User: The target is a GntR family transcriptional regulator from Burkholderia, possibly just one domain of it.

Target sequence: MQSLSFRTSHGSLSSATRSPSQWRPDFARIRGHVANAIADQIEEAIRSGLFKPGDKLPTQQAIADSLGFHLNTIYAAFKELARRGLTRAFARRGTFVLDVETV

Starting nanobody, numbered sequentially: QVQLQESGGGLVQPGGSLRLSCAASGSISSIRMNGWYRQAPGKQREQVATIFESGRTTYADSVKGRFTISRDNAKNTVYLQMNSLKPEDTAVYYCNAFILLRSGEFYFSWGQGTQVTVSS

Reply: All structures and effects described here come from computation, with none measured by experiment.

User: The first step is F98L with F108D, both in CDR3. F98 touches target V34, while F108 sits against target F27, I30 and F69 and shares a backbone hydrogen bond with G32. What happens?

Reply: Predicted affinity decreases, and the variant cannot be placed reliably. Putting aspartate's charge in a hydrophobic patch is a plausible cause, though F98L may contribute.

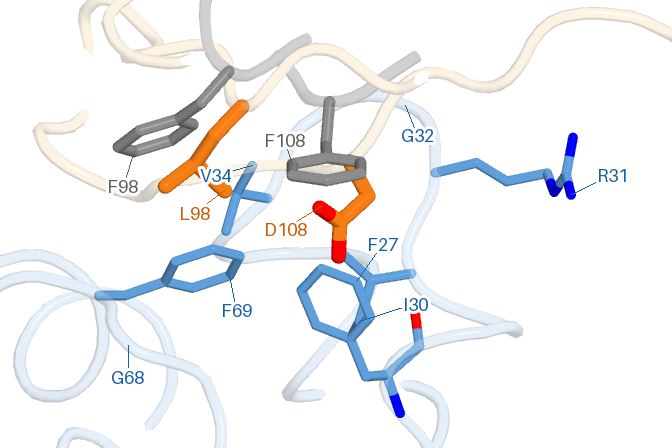
F108D and F98L near target F27, I30, V34 and F69, with old side chains gray, new ones orange and target residues blue. Only one of the repeated predictions is pictured each time, with dashes for its possible hydrogen bonds; the text follows the consensus of the predictions, so the two can differ.

User: What about L101I with F106G? In CDR3, L101 grazes target H33, and F106 meets target V34 through both packing and a backbone hydrogen bond.

Reply: The pair is predicted to destabilize the complex, leaving its geometry uncertain. Glycine removes a hydrophobic side chain and loosens the backbone, which probably matters more than exchanging leucine for its isomer.

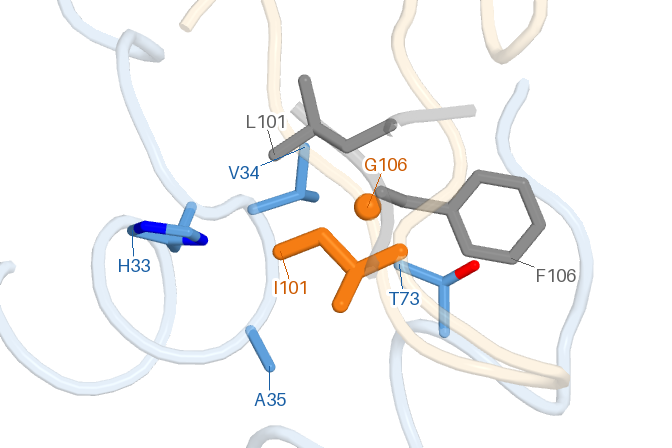
F106G and L101I beside target H33, V34 and A35.

User: Next come F98R and Y107S. F98 contacts target V34, and Y107, also in CDR3, lies over target G32 and H33.

Reply: By the model, this variant is less likely to bind, and no dependable pose emerges. Charge near a hydrophobic residue and loss of the tyrosine ring could each be responsible. The starting design remains the incumbent.

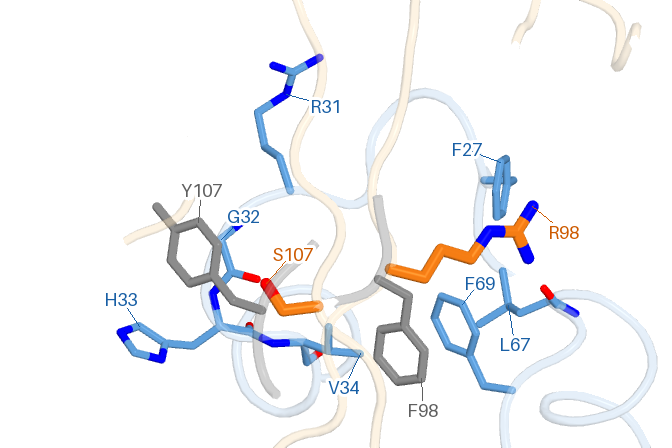
F98R and Y107S near target G32, H33 and V34.

User: And N96F with E105L? In CDR3, N96 just reaches target F27, and E105 rests against target H33.

Reply: Predicted affinity increases greatly, making this the incumbent. F96 packs against target F27, whereas L105 only brushes H33. Binder M33, in CDR1, gains contacts with target F27, G68 and F69. An aromatic partner for F27 seems a good explanation, but the two mutations share the credit.

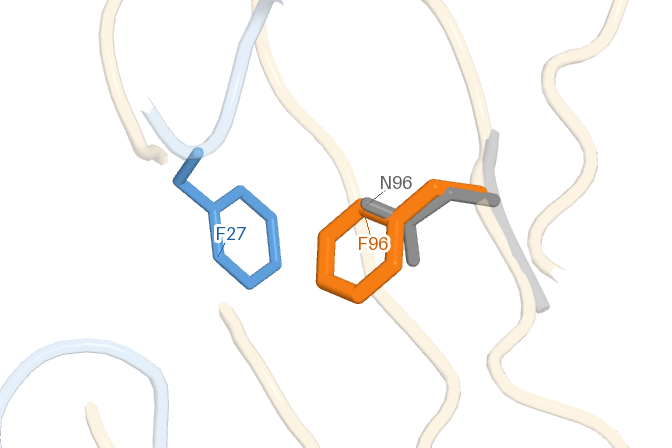
N96F next to target F27.

User: Suppose F96N reverses one of those, alongside Y107E. F96 touches target F27, and Y107 covers target G32 and H33.

Reply: The variant is much less likely to bind, by the model, and has no trustworthy placement. Both aromatic rings give way to polar groups, so lost packing at either site could explain it.

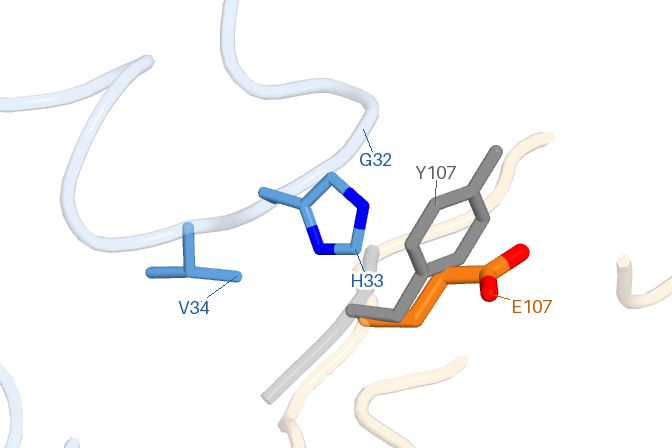
Y107E beside target G32, H33 and V34.

User: How do F106H and F108Y fare? F106 lies against target V34, and F108 now contacts target F27, I30, R31 and F69. Both make backbone hydrogen bonds to the target.

Reply: They are predicted to destabilize the complex severely, and the binding mode is unresolved. Both keep a ring but add polar atoms, which may be costly to bury without hydrogen-bond partners.

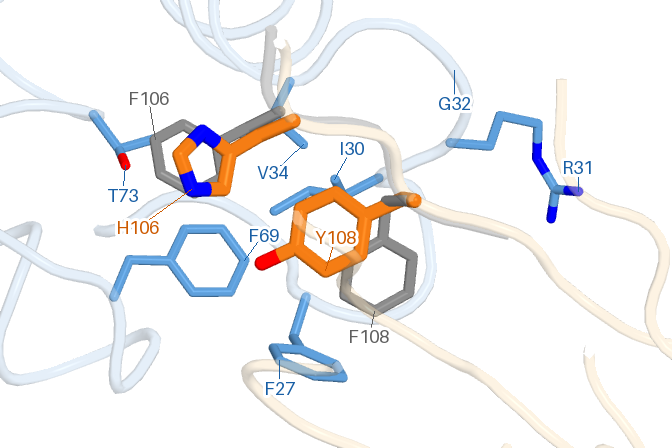
F108Y and F106H among target F27, I30, V34 and F69.

User: Now F98A with F108M. F98 touches target V34 and F69, while F108 fills the patch formed by target F27, I30, R31 and F69.

Reply: Predicted affinity increases, and both mutations carry forward. M108 keeps those contacts and the backbone bond to target G32, while A98 only skims F69. Binder L105 reaches target A76, F106 reaches target F69, and the G104 backbone bonds to target N72, although binder M33 leaves target G68. Less bulk and a flexible methionine may let CDR3 settle more closely, but neither mutation is tested alone.

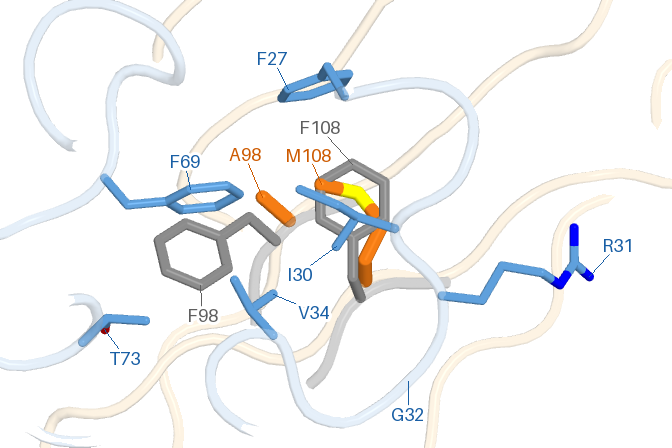
F108M and F98A near target F27, I30, V34 and F69.

User: What does L105N do by itself? L105 currently leans on target A76.

Reply: It lowers predicted affinity. N105 finds no lasting contact, and the bond from binder G104 to target N72 disappears. A polar amide probably suits alanine's methyl group less well than leucine does.

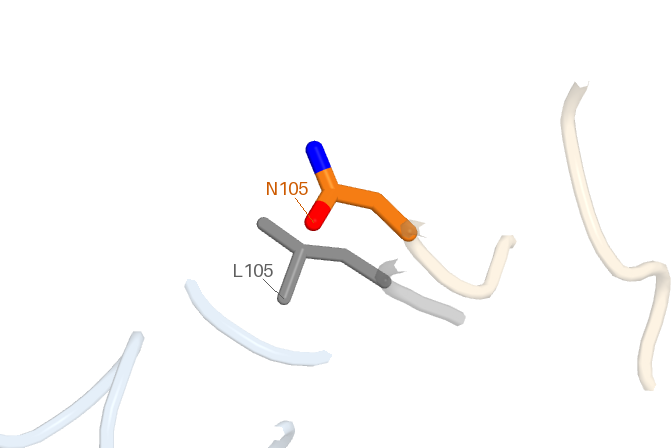
L105N, with no target residue near enough to be drawn.

User: And L105F, replacing the same leucine beside target A76?

Reply: By the model, binding becomes far less likely, with no reliable arrangement of the partners. Hydrophobicity alone seems insufficient here, perhaps because a rigid ring is hard to accommodate.

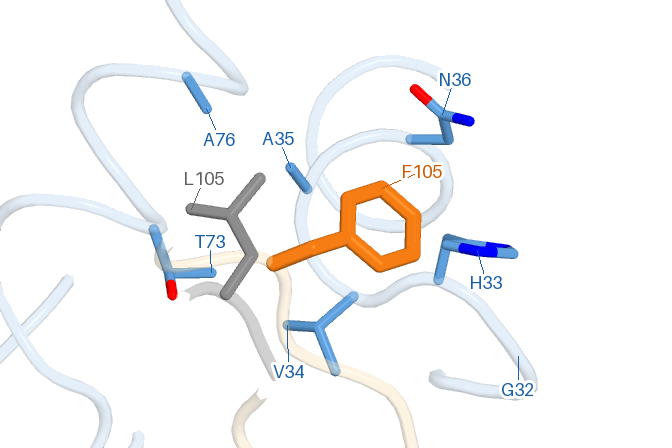
L105F near target H33, A35, T73 and A76.

User: The next step is Y107V, at the tyrosine covering target G32 and H33.

Reply: Predicted affinity decreases sharply. V107 still touches both residues, and binder A98 gains packing against target F69, but binder G104 and L105 lose target N72 and A76. A small, branched side chain may be a poor substitute for a flat ring over this target loop.

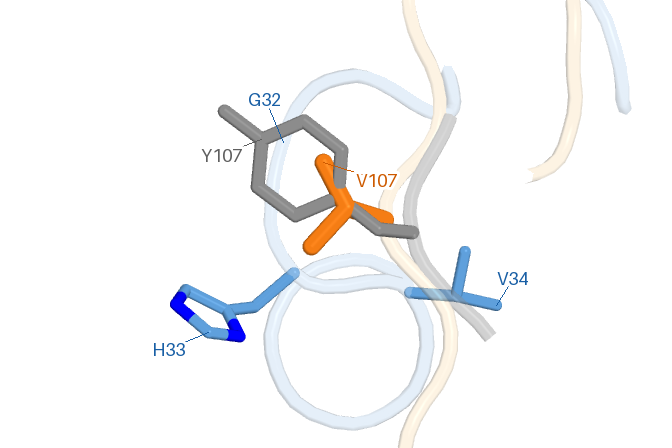
Y107V against target G32, H33 and V34.

User: What about L105V with M108D? L105 touches target A76, and M108 sits among target F27, I30, R31 and F69.

Reply: Together they are predicted to destabilize the complex greatly, and the model settles on no pose. As in the first step, aspartate faces mostly hydrophobic neighbors, and nearby target R31 apparently does not compensate. The shorter valine could also hurt.

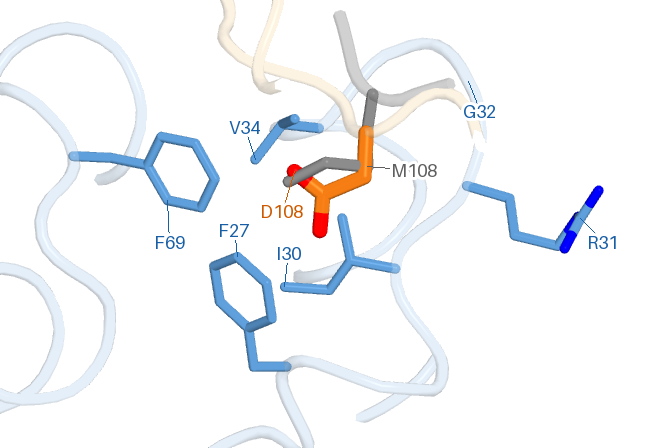
M108D among target F27, I30, R31 and F69.

User: Then F96P with Y107W, changing the residues against target F27 and against target G32 and H33, respectively?

Reply: There is a large decrease in predicted affinity. Both replacements keep their partners, and binder M108 adds target V34. However, binder Y37, G104 and L105 lose target A28, N72 and A76, respectively. Proline may strain the strand at the base of CDR3, or tryptophan may be too bulky.

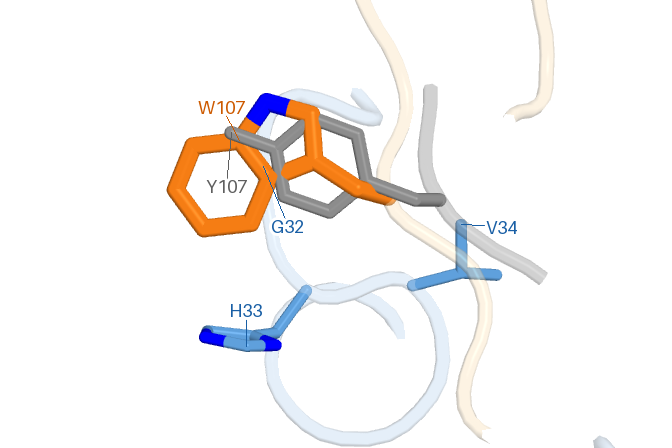
Y107W over target G32, H33 and V34.

User: How does L105R compare with the incumbent's leucine against target A76?

Reply: It is less likely to bind, by the model. R105 makes only glancing contact with target A35. Binder A98 packs against target F69, but G104 loses its bond to target N72. Arginine finds no salt bridge, so its charge probably offers little in return for leucine's fit.

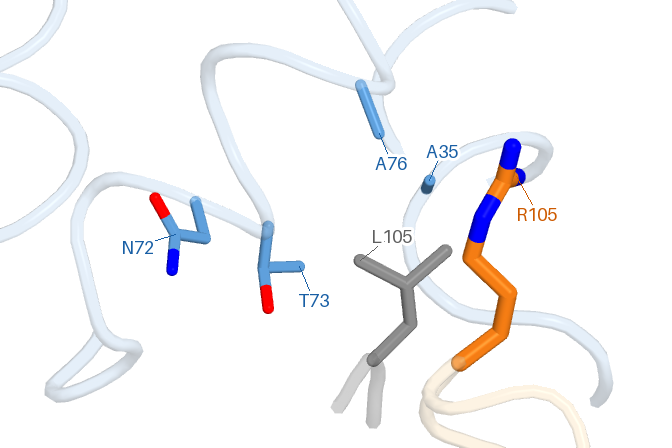
L105R near target A35, N72, T73 and A76.

User: What if Y107L replaces the tyrosine lying on target G32 and H33?

Reply: The mutation is predicted to destabilize the complex strongly. L107 touches the same residues, so the contacts do not explain the change. Taken with Y107V, it suggests that tyrosine's flat ring or hydroxyl supplies something aliphatic side chains lack.

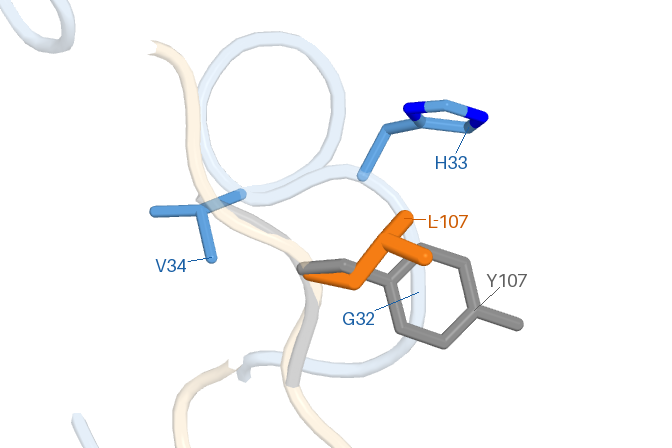
Y107L beside target G32, H33 and V34.

User: Next is L101F, at a leucine that only grazes target H33.

Reply: Predicted affinity decreases. F101 makes fuller contact with H33, but binder L105 leaves target A76, and the G104 backbone switches its bond from target N72 to T73. The ring may gain its local contact at the expense of the loop's overall fit.

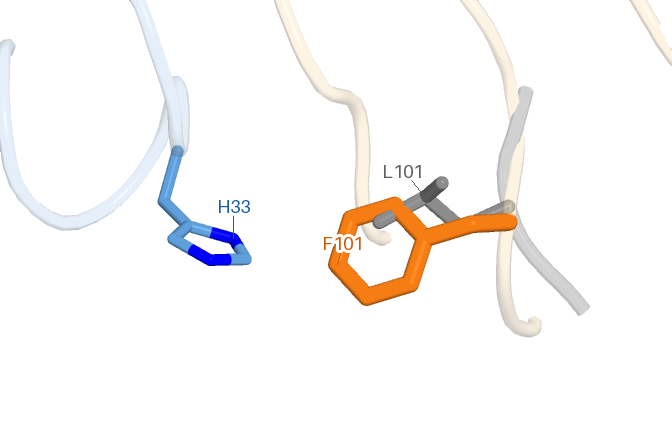
L101F next to target H33.

User: And F96W with M108Y? Both old residues touch target F27, and M108 also contacts I30, R31 and F69.

Reply: The model makes this variant far less likely to bind and cannot position it with confidence. Enlarging two side chains around the same target ring may crowd it, and tyrosine again brings a hydroxyl to a hydrophobic site.

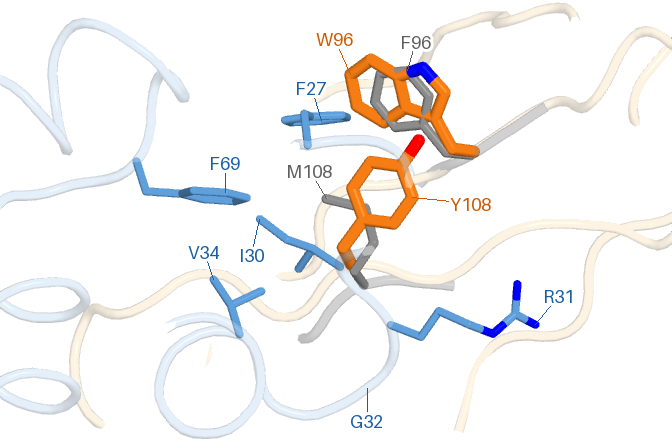
M108Y and F96W near target F27, I30 and F69.

User: What happens with F96I and F106L? F96 touches target F27, while F106 contacts target V34, F69 and H70 and bonds to the V34 backbone.

Reply: Predicted affinity decreases steeply. I96 still meets F27, and L106 keeps V34, its backbone bond and F69, but the nanobody shifts. Binder R45, G104 and L105 lose target A28, N72 and A76, respectively. Removing either ring could be what unsettles the fit.

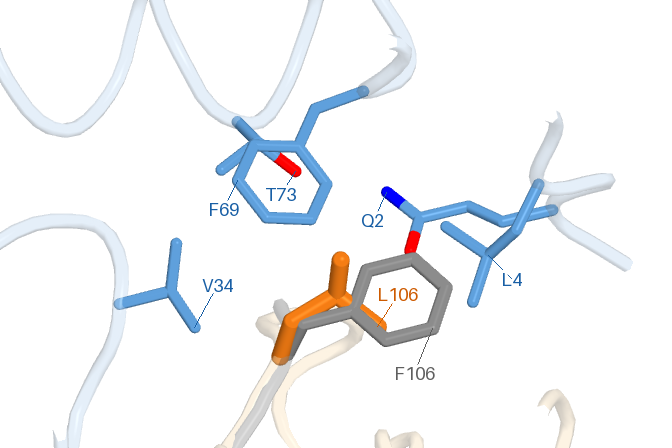
F106L near target V34, F69 and T73.

User: And F106L alone, changing that phenylalanine against target V34, F69 and H70?

Reply: It is predicted to stabilize the complex and becomes the incumbent. L106 retains V34, the backbone bond and F69. It gives up H70, and binder G104 and L105 lose target N72 and A76, so those contacts are evidently dispensable here. The contacts do not account for the gain, though leucine may fit more comfortably. This also points to F96I as the main liability in the previous step.

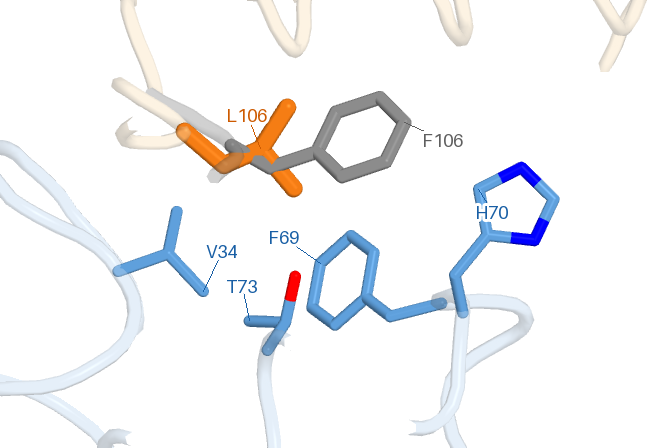
F106L among target V34, F69, H70 and T73.

User: Which design is best overall, and what does this target want?

Reply: The best carries N96F, F98A, E105L, F106L and F108M. Its predicted affinity is far higher than the starting design's, and its interface is modelled with confidence.

Final sequence: QVQLQESGGGLVQPGGSLRLSCAASGSISSIRMNGWYRQAPGKQREQVATIFESGRTTYADSVKGRFTISRDNAKNTVYLQMNSLKPEDTAVYYCFAAILLRSGLLYMSWGQGTQVTVSS

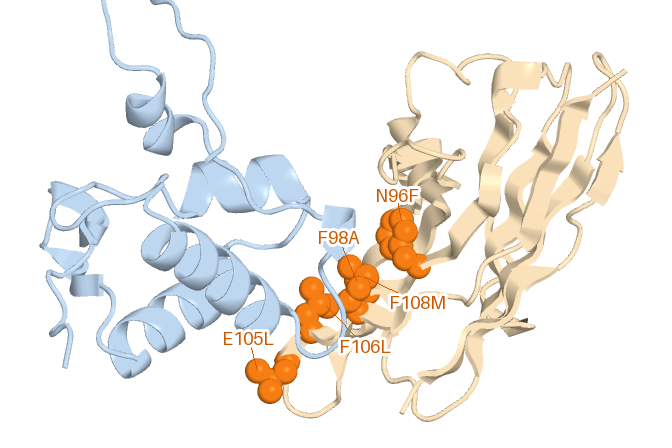
The whole final complex, with the target pale blue, the binder pale orange and side chains that differ from the start as orange spheres.

The predictions favor hydrophobic enclosure of target F27, supplied by binder M33, F96, M108 and the framework residues Y37 and W110. Binder M33, L106 and M108 also cover target F69. Hydrogen bonds to the target backbone align the interface, from binder L106 to V34, M108 to G32 and W110 to I30. Around this core, binder R32 bonds to target H70, F52 meets target G68, and R45 meets target A28, though none of the three is varied.

The preferred side chains are phenylalanine at binder position 96, leucine at 106 and tyrosine at 107. Methionine at 108 with alanine at 98 is favored as a pair. Leucine is also preferred at 101 and 105, although neither makes a firm target contact in the final design.

The predictions argue against valine or leucine at 107, phenylalanine at 101 or 105, and asparagine or arginine at 105. Aspartate or tyrosine at 108, glycine or histidine at 106, and replacements for F96 also look unfavorable, though that evidence comes from paired mutations. Throughout, the model appears to reward a well-fitting side chain more than extra bulk or additional contacts.